Client: Which surface of the target does my binder cover? The target is single-stranded DNA-binding protein from Actinomycetota: MNDIITTVIGNAVTDVSLRVTSAGTSVASFRIASNSRRFDKSTSSWIDQEPSYLSITAWSQLAENVALSVHKGQPLVVTGKLKVRQWQDEDKSGTNVEIDAIAIGHDLNRGTSEFTKVKRVSEFYEQDPWMNEASDTEINAA

My starting design is a 79-residue minibinder: QPSLSYAELRRIAMRRYRRARRRGGSPQEALIAIVRFMRAFARKQAGAGPKELEKFSKEANKLLEELQRIAQEEERRQQ

Predicted starting complex, target first:
Amino acid sequence: MNDIITTVIGNAVTDVSLRVTSAGTSVASFRIASNSRRFDKSTSSWIDQEPSYLSITAWSQLAENVALSVHKGQPLVVTGKLKVRQWQDEDKSGTNVEIDAIAIGHDLNRGTSEFTKVKRVSEFYEQDPWMNEASDTEINAA
Amino acid sequence: QPSLSYAELRRIAMRRYRRARRRGGSPQEALIAIVRFMRAFARKQAGAGPKELEKFSKEANKLLEELQRIAQEEERRQQ
Repeated sequence: MNDIITTVIGNAVTDVSLRVTSAGTSVASFRIASNSRRFDKSTSSWIDQEPSYLSITAWSQLAENVALSVHKGQPLVVTGKLKVRQWQDEDKSGTNVEIDAIAIGHDLNRGTSEFTKVKRVSEFYEQDPWMNEASDTEINAA
Repeated sequence: QPSLSYAELRRIAMRRYRRARRRGGSPQEALIAIVRFMRAFARKQAGAGPKELEKFSKEANKLLEELQRIAQEEERRQQ
């Protein structure tokens, strides 16, 4: 009940890594960089501020959609559950800022995108002796 | 329940990836089809203990990493 919901606007700075958990859930991850600029009235110019880097994680159907849609460099809006994790190695420590994504979209202030409704994937499979029971539609309904 | 070696998993996944590509699927669509196959296979491992599922997941993800590199390379070649 005390989740920290936040929104970041930025660019993907890695490609999407897609994985499957031992429970059979898709998970996708990538990093986003958020840069801000402010106008400096004294010089009449925009000043770049140091970027913030966040790790983005997406689950289940969102993970698969992200893997199809998001590429390095693309402008994004990400909203989700913020987690700030401390990590420690033998000689080093640091802080990782993570978002467990609820929604991800392309930033239409920066360009256009083409929307495709999610399709069932049965047309890409053939029957296999080891997979001769149900279609992927039944398996993916979870 | 049959256990698949990494080599068997790789052979099946590569065959299914190439088949999806020949049927007109994009590299990324073919990759997603393999992810869904692996998810379905993992779920059918009912009765497998946590160690067996963890081992399968590790091997599956090693293979997915390879397939992602292949899919990214093929995507760059598309015109």

Consultant: Its second and third helices cover the target's strand around L18 to V20, the turn that follows, and the helix bearing E64 and L68. The binder also reaches target M131, nearer the C-terminus. Every structure and outcome here is computed, and no affinity is measured. Each candidate is compared with the baseline, the best design so far.

Client: Take Q28F/N61M. Binder Q28, in helix 2, grazes target A67 and L68. N61, in helix 3, rests on target R19 and hydrogen-bonds to the V20 backbone.

Consultant: The pair is predicted to impair binding, so it is dropped. No reliable pose emerges. Methionine cannot reproduce the amide's hydrogen bond, but either swap could be responsible.

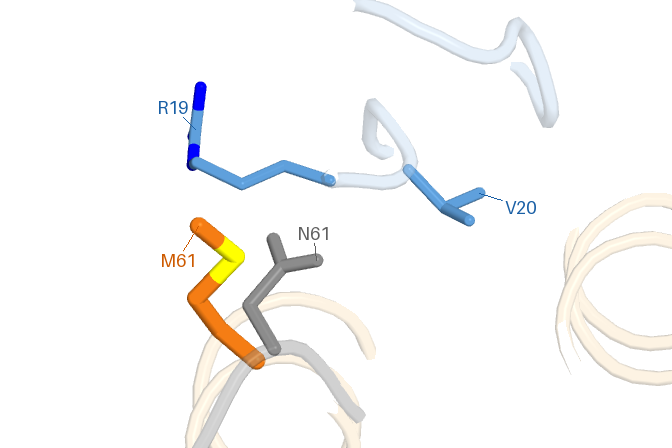
N61M near target R19 and V20, overlaid on the earlier pose, with the old side chain gray, the new one orange and target residues blue. Each close-up shows one of several predicted models, with close polar atoms joined by dashes; the text follows the consensus of the predictions, so the two can differ.

Client: What about I32V? That helix 2 isoleucine lies against target E64 and L68.

Consultant: It is superior by the score and becomes the baseline. Valine keeps both contacts, and binder R23 now meets target W130. A smaller nonpolar group may sit more comfortably against the target helix.

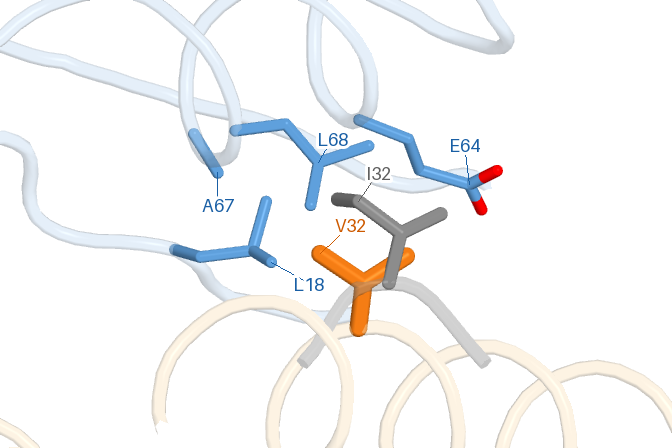
I32V with target L18, E64, A67 and L68.

Client: R36N changes a helix 2 arginine that forms a salt bridge with target E64.

Consultant: Predicted affinity is lower, and R36 stays. The model finds no convincing placement. Asparagine is short and neutral, so losing the charge pair is the likely cause.

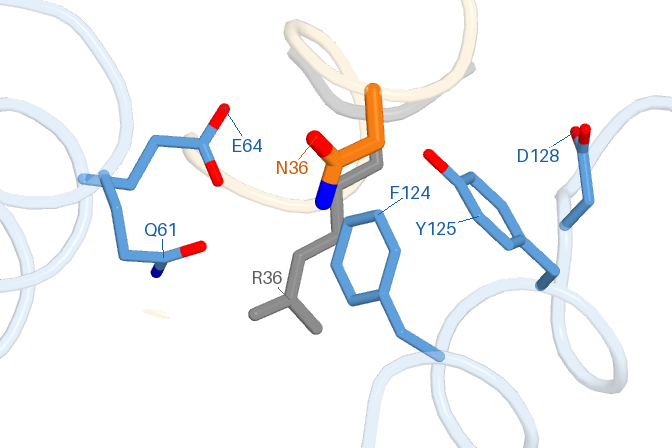
R36N with target Q61, E64 and D128.

Client: And R19E/V32E? The binder's R19, in helix 1, brushes target W130, E133 and A134, while V32 contacts target E64 and L68.

Consultant: This is far inferior by the score and is discarded. The pose is uncertain. A carboxylate at 32 would face an acid and a leucine, plausibly a poor match, though R19E also adds negative charge near an acidic stretch.

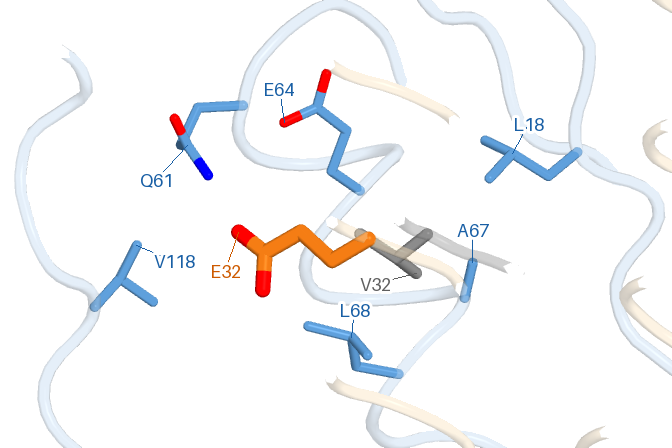
V32E with target L18, E64, A67 and L68.

Client: P2Q/I12N alters the binder's opening loop and helix 1, where neither residue has a lasting target contact.

Consultant: Predicted affinity is about the same, so the baseline stands. The pose shifts, N12 meets target W130 and binder R23 leaves it, perhaps an even trade. Q2 remains unengaged.

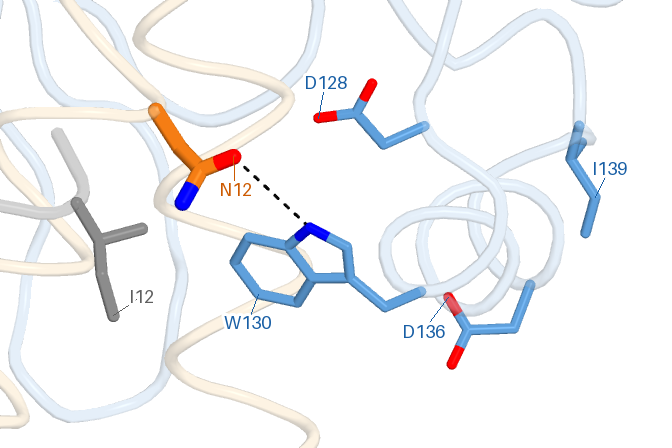
I12N with target W130, D136 and I139.

Client: What does Q28R do? The glutamine only skims target A67, L68 and H71.

Consultant: It is predicted to stabilize the complex and is carried forward. Arginine hydrogen-bonds to H71 and the backbones of A67 and V70, and lies against L68 and H71. Its long, positive side chain probably suits the exposed carbonyls where that helix ends, outweighing lost contacts with target W130 and M131.

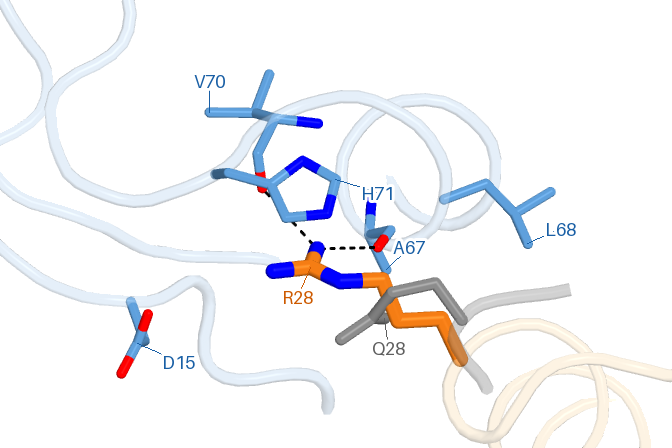
Q28R with target A67, L68, V70 and H71.

Client: Consider G25K/A42M. Binder G25, in a loop, is just within reach of target W130, and A42, in helix 2, grazes target G24.

Consultant: Together they are predicted to improve binding, and both join the baseline. In a shifted pose, M42 settles against target S22 and G24, while K25 has no stable partner. Methionine may fill space beside the turn, but neither swap is tested alone.

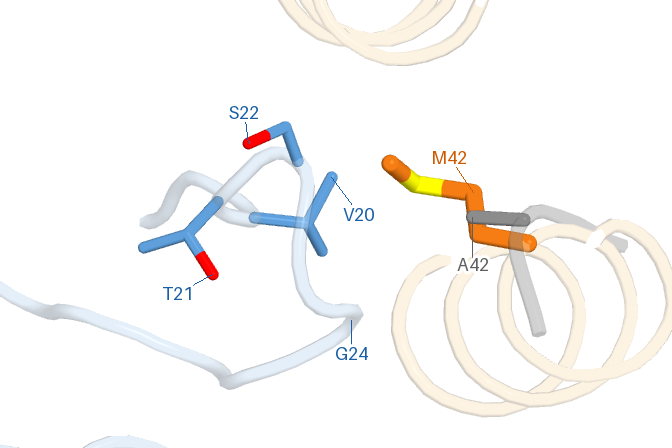
A42M with target V20, T21, S22 and G24.

Client: Q68F replaces a helix 3 glutamine that touches target S17 and hydrogen-bonds to the backbones of V16 and L18.

Consultant: That candidate is inferior by the score and is set aside. Phenylalanine rests on V16 without those bonds, and binder E75 loses its bond to target H71. The strand edge seems to need a polar partner.

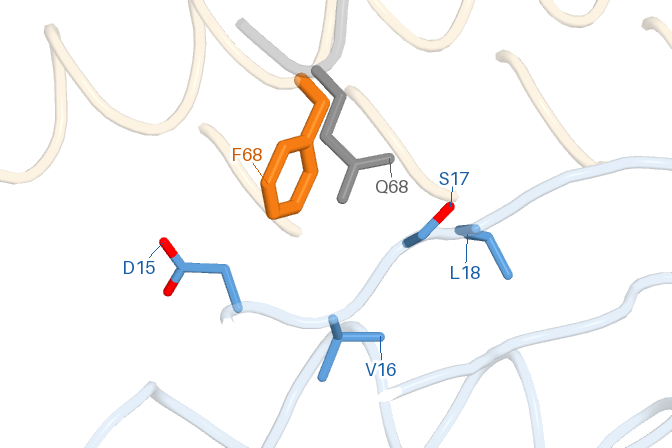
Q68F with target V16, S17 and L18.

Client: How does N61Y fare? The asparagine still contacts target R19 and bonds to the V20 backbone.

Consultant: Predicted affinity is much lower, so N61 remains. Tyrosine touches R19 but loses the V20 bond, and binder Q68 loses its bond to V16. New contacts with target E138 and I139 do not compensate. The ring probably cannot fit the strand as a compact amide does.

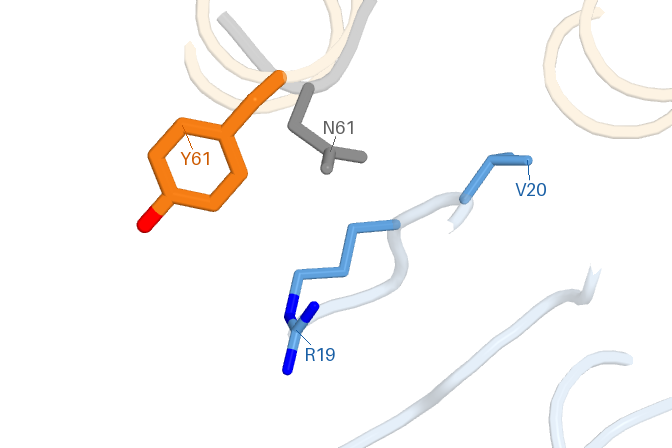
N61Y with target R19 and V20.

Client: In P2M/V35L, binder P2 has no regular partner, and V35, in helix 2, sits on target L18.

Consultant: The pair is superior by the score and forms the new baseline. L35 spans target L18 and S26, and binder L31 also reaches L18. Binder M2 and L4 meet target W130, though R39 loses its bond to the G24 backbone. Fuller nonpolar packing may explain the gain, but the credit cannot be divided.

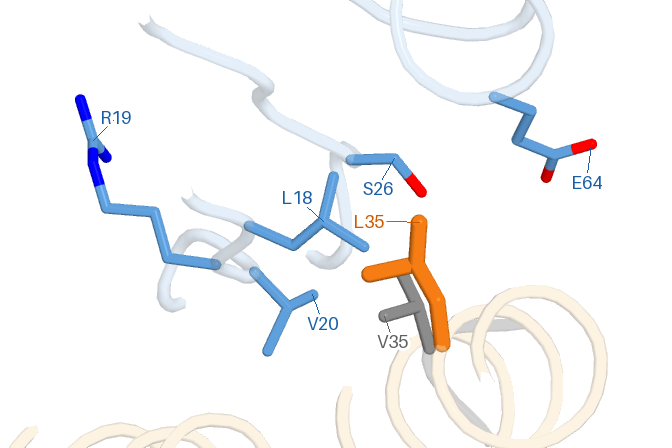
V35L with target L18, V20, S26 and E64.

Client: F41Y/K44I lies in helix 2. F41 has no consistent contact, while K44 leans on target W130 and M131.

Consultant: The score is essentially level, and neither swap is kept. Both new residues touch W130, but position 44 loses M131 and binder M2 leaves W130. The packing appears rearranged without net benefit.

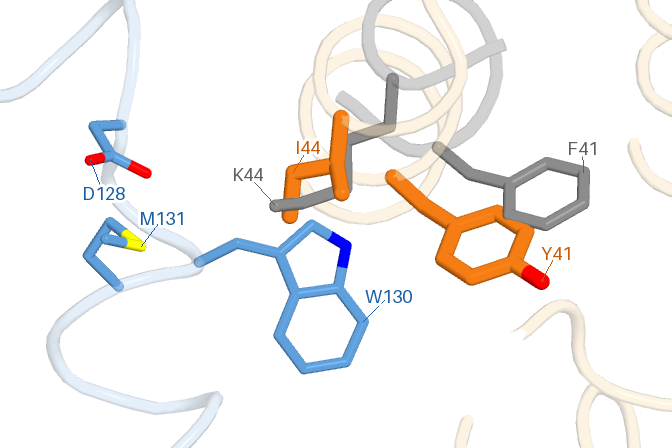
F41Y and K44I with target D128, W130 and M131.

Client: What about I12R? In this baseline, I12 nestles against target W130 and I139.

Consultant: It is predicted to destabilize the complex and is dropped. The pose moves, arginine only brushes I139, and binder M2 and L4 leave W130. A long charged group may disturb this nonpolar cluster, although polar asparagine is tolerated in the earlier pair, before I12 has these contacts.

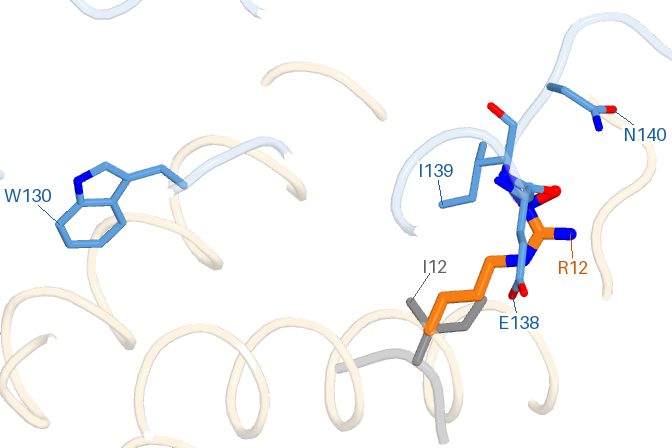
I12R with target W130, E138 and I139.

Client: S57A removes a hydroxyl from helix 3, where the serine touches target S22.

Consultant: Predicted binding is roughly unchanged, so the baseline holds. Alanine keeps the S22 contact in a shifted pose. Serine makes no hydrogen bond to the target in this baseline, which may be why its hydroxyl is dispensable.

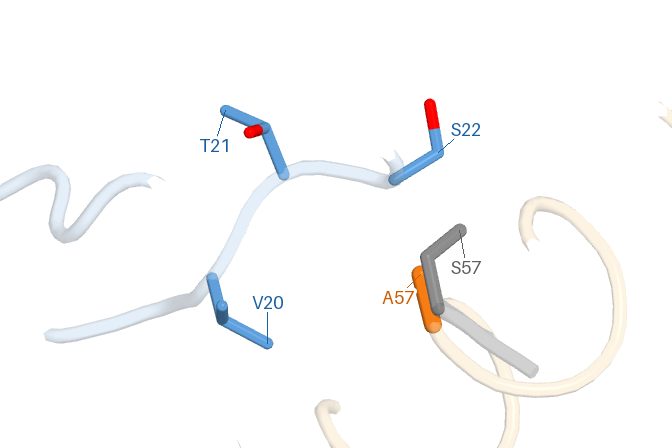
S57A with target V20, T21 and S22.

Client: Take I12L/E75Q. I12 contacts target W130 and I139, and E75, in helix 3, hydrogen-bonds to target H71.

Consultant: These swaps are predicted to impair binding and are not adopted. L12 hardly reaches I139, and Q75 has no lasting contact. Altered branching at 12 or lost charge at 75 could each account for it.

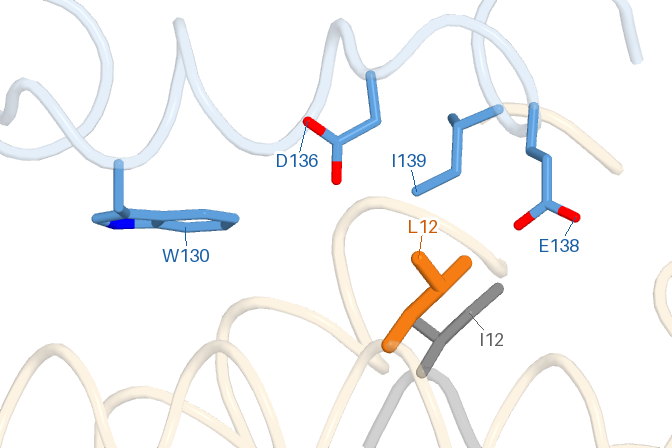
I12L with target W130, E138 and I139.

Client: E59K reverses a charge in helix 3, at a position without a steady target partner.

Consultant: The score barely moves, and E59 stays. Lysine has no partner either, which probably explains the indifference. The pose shifts, with binder R16 and R19 pairing with target E138 as M2 and L4 leave W130.

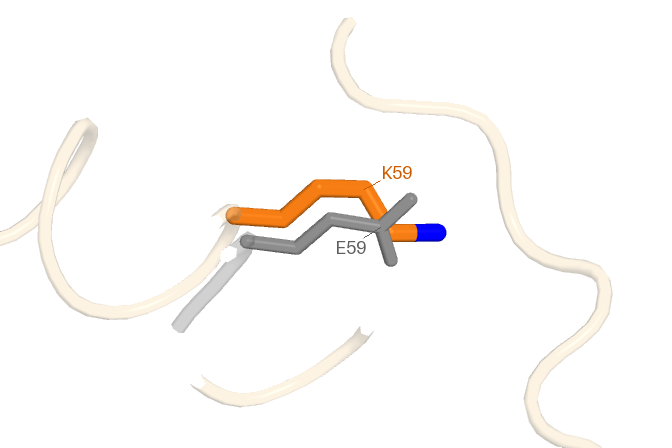
E59K, with no target residue close enough to draw.

Client: And Q68L, where the glutamine bonds to the backbones of target V16 and L18?

Consultant: Predicted affinity is lower, so Q68 is retained. Leucine touches target S17 but makes neither bond. Like phenylalanine, it suggests that nonpolar contact cannot replace the amide here.

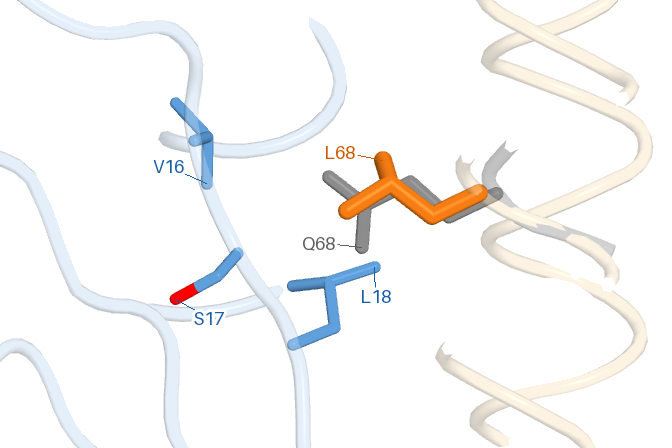
Q68L with target V16, S17 and L18.

Client: R39Y/R43Y changes helix 2 arginines that both touch target G24. R39 forms a salt bridge with target E64, and R43 forms one with E126 while bonding to the G24 backbone.

Consultant: This is predicted to destabilize the complex greatly and is discarded. The pose shifts, Y39 keeps only G24, and Y43 disengages. Losing the charge pairs is the likely reason, though each arginine's share is unknown.

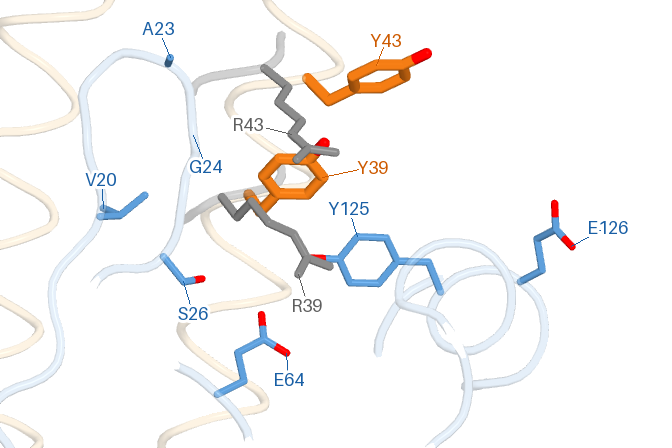
R39Y and R43Y with target G24, E64 and E126.

Client: What of F37K/L64M? F37, in helix 2, lies on target P129 and W130, and L64, in helix 3, on target R19.

Consultant: It is comparable by the score and is not kept. In a shifted pose, K37 meets target M131 and M64 meets target L18. These contacts may offset those lost, though opposing effects could be hidden.

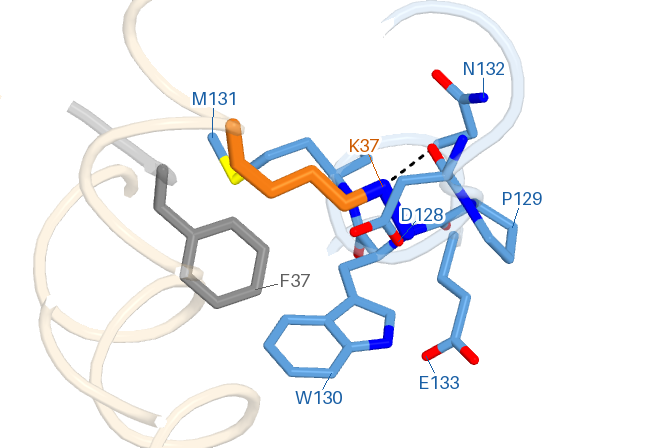
F37K with target P129, W130 and M131.

Client: Which design is best overall?

Consultant: The one carrying P2M/G25K/Q28R/I32V/V35L/A42M. It is far superior to the start by the score, and its interface is predicted with confidence: QMSLSYAELRRIAMRRYRRARRRGKSPREALVAILRFMRAFMRKQAGAGPKELEKFSKEANKLLEELQRIAQEEERRQQ

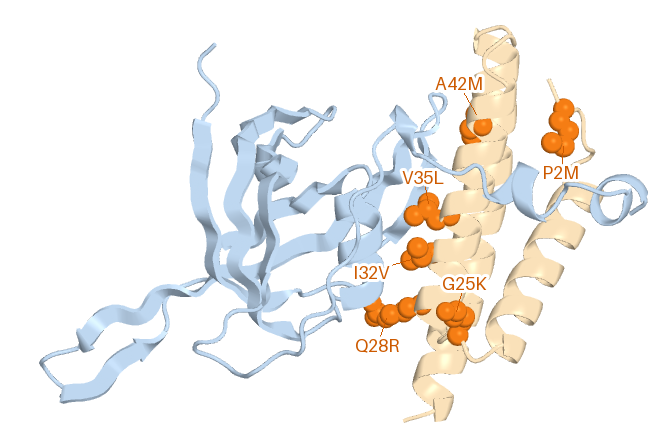
The final complex, with the target pale blue, the binder pale orange and side chains that differ from the start as orange spheres.

Client: What does this target want from a binder?

Consultant: The predictions favor amides at binder positions 61 and 68, hydrogen-bonding to the backbone of the target's V16 to V20 stretch. They favor arginine at 28 for the helix end around target A67 to H71, at 36 and 39 for E64, and at 43 for E126, with the evidence for 39 and 43 coming only as a pair.

Nonpolar packing completes the interface: a small valine at 32 against target L68 and, with less direct support, leucine at 35 on L18 and methionine at 42 by the turn. Isoleucine at 12 suits target W130 and I139, although other contacts with W130 often change without a predicted penalty. Positions 57 and 59 tolerate the swaps tried.

The predictions argue against replacing the strand-facing amides with hydrophobic or aromatic groups, removing the arginines that pair with target acids, placing arginine at 12 and, probably, putting an acid at 32.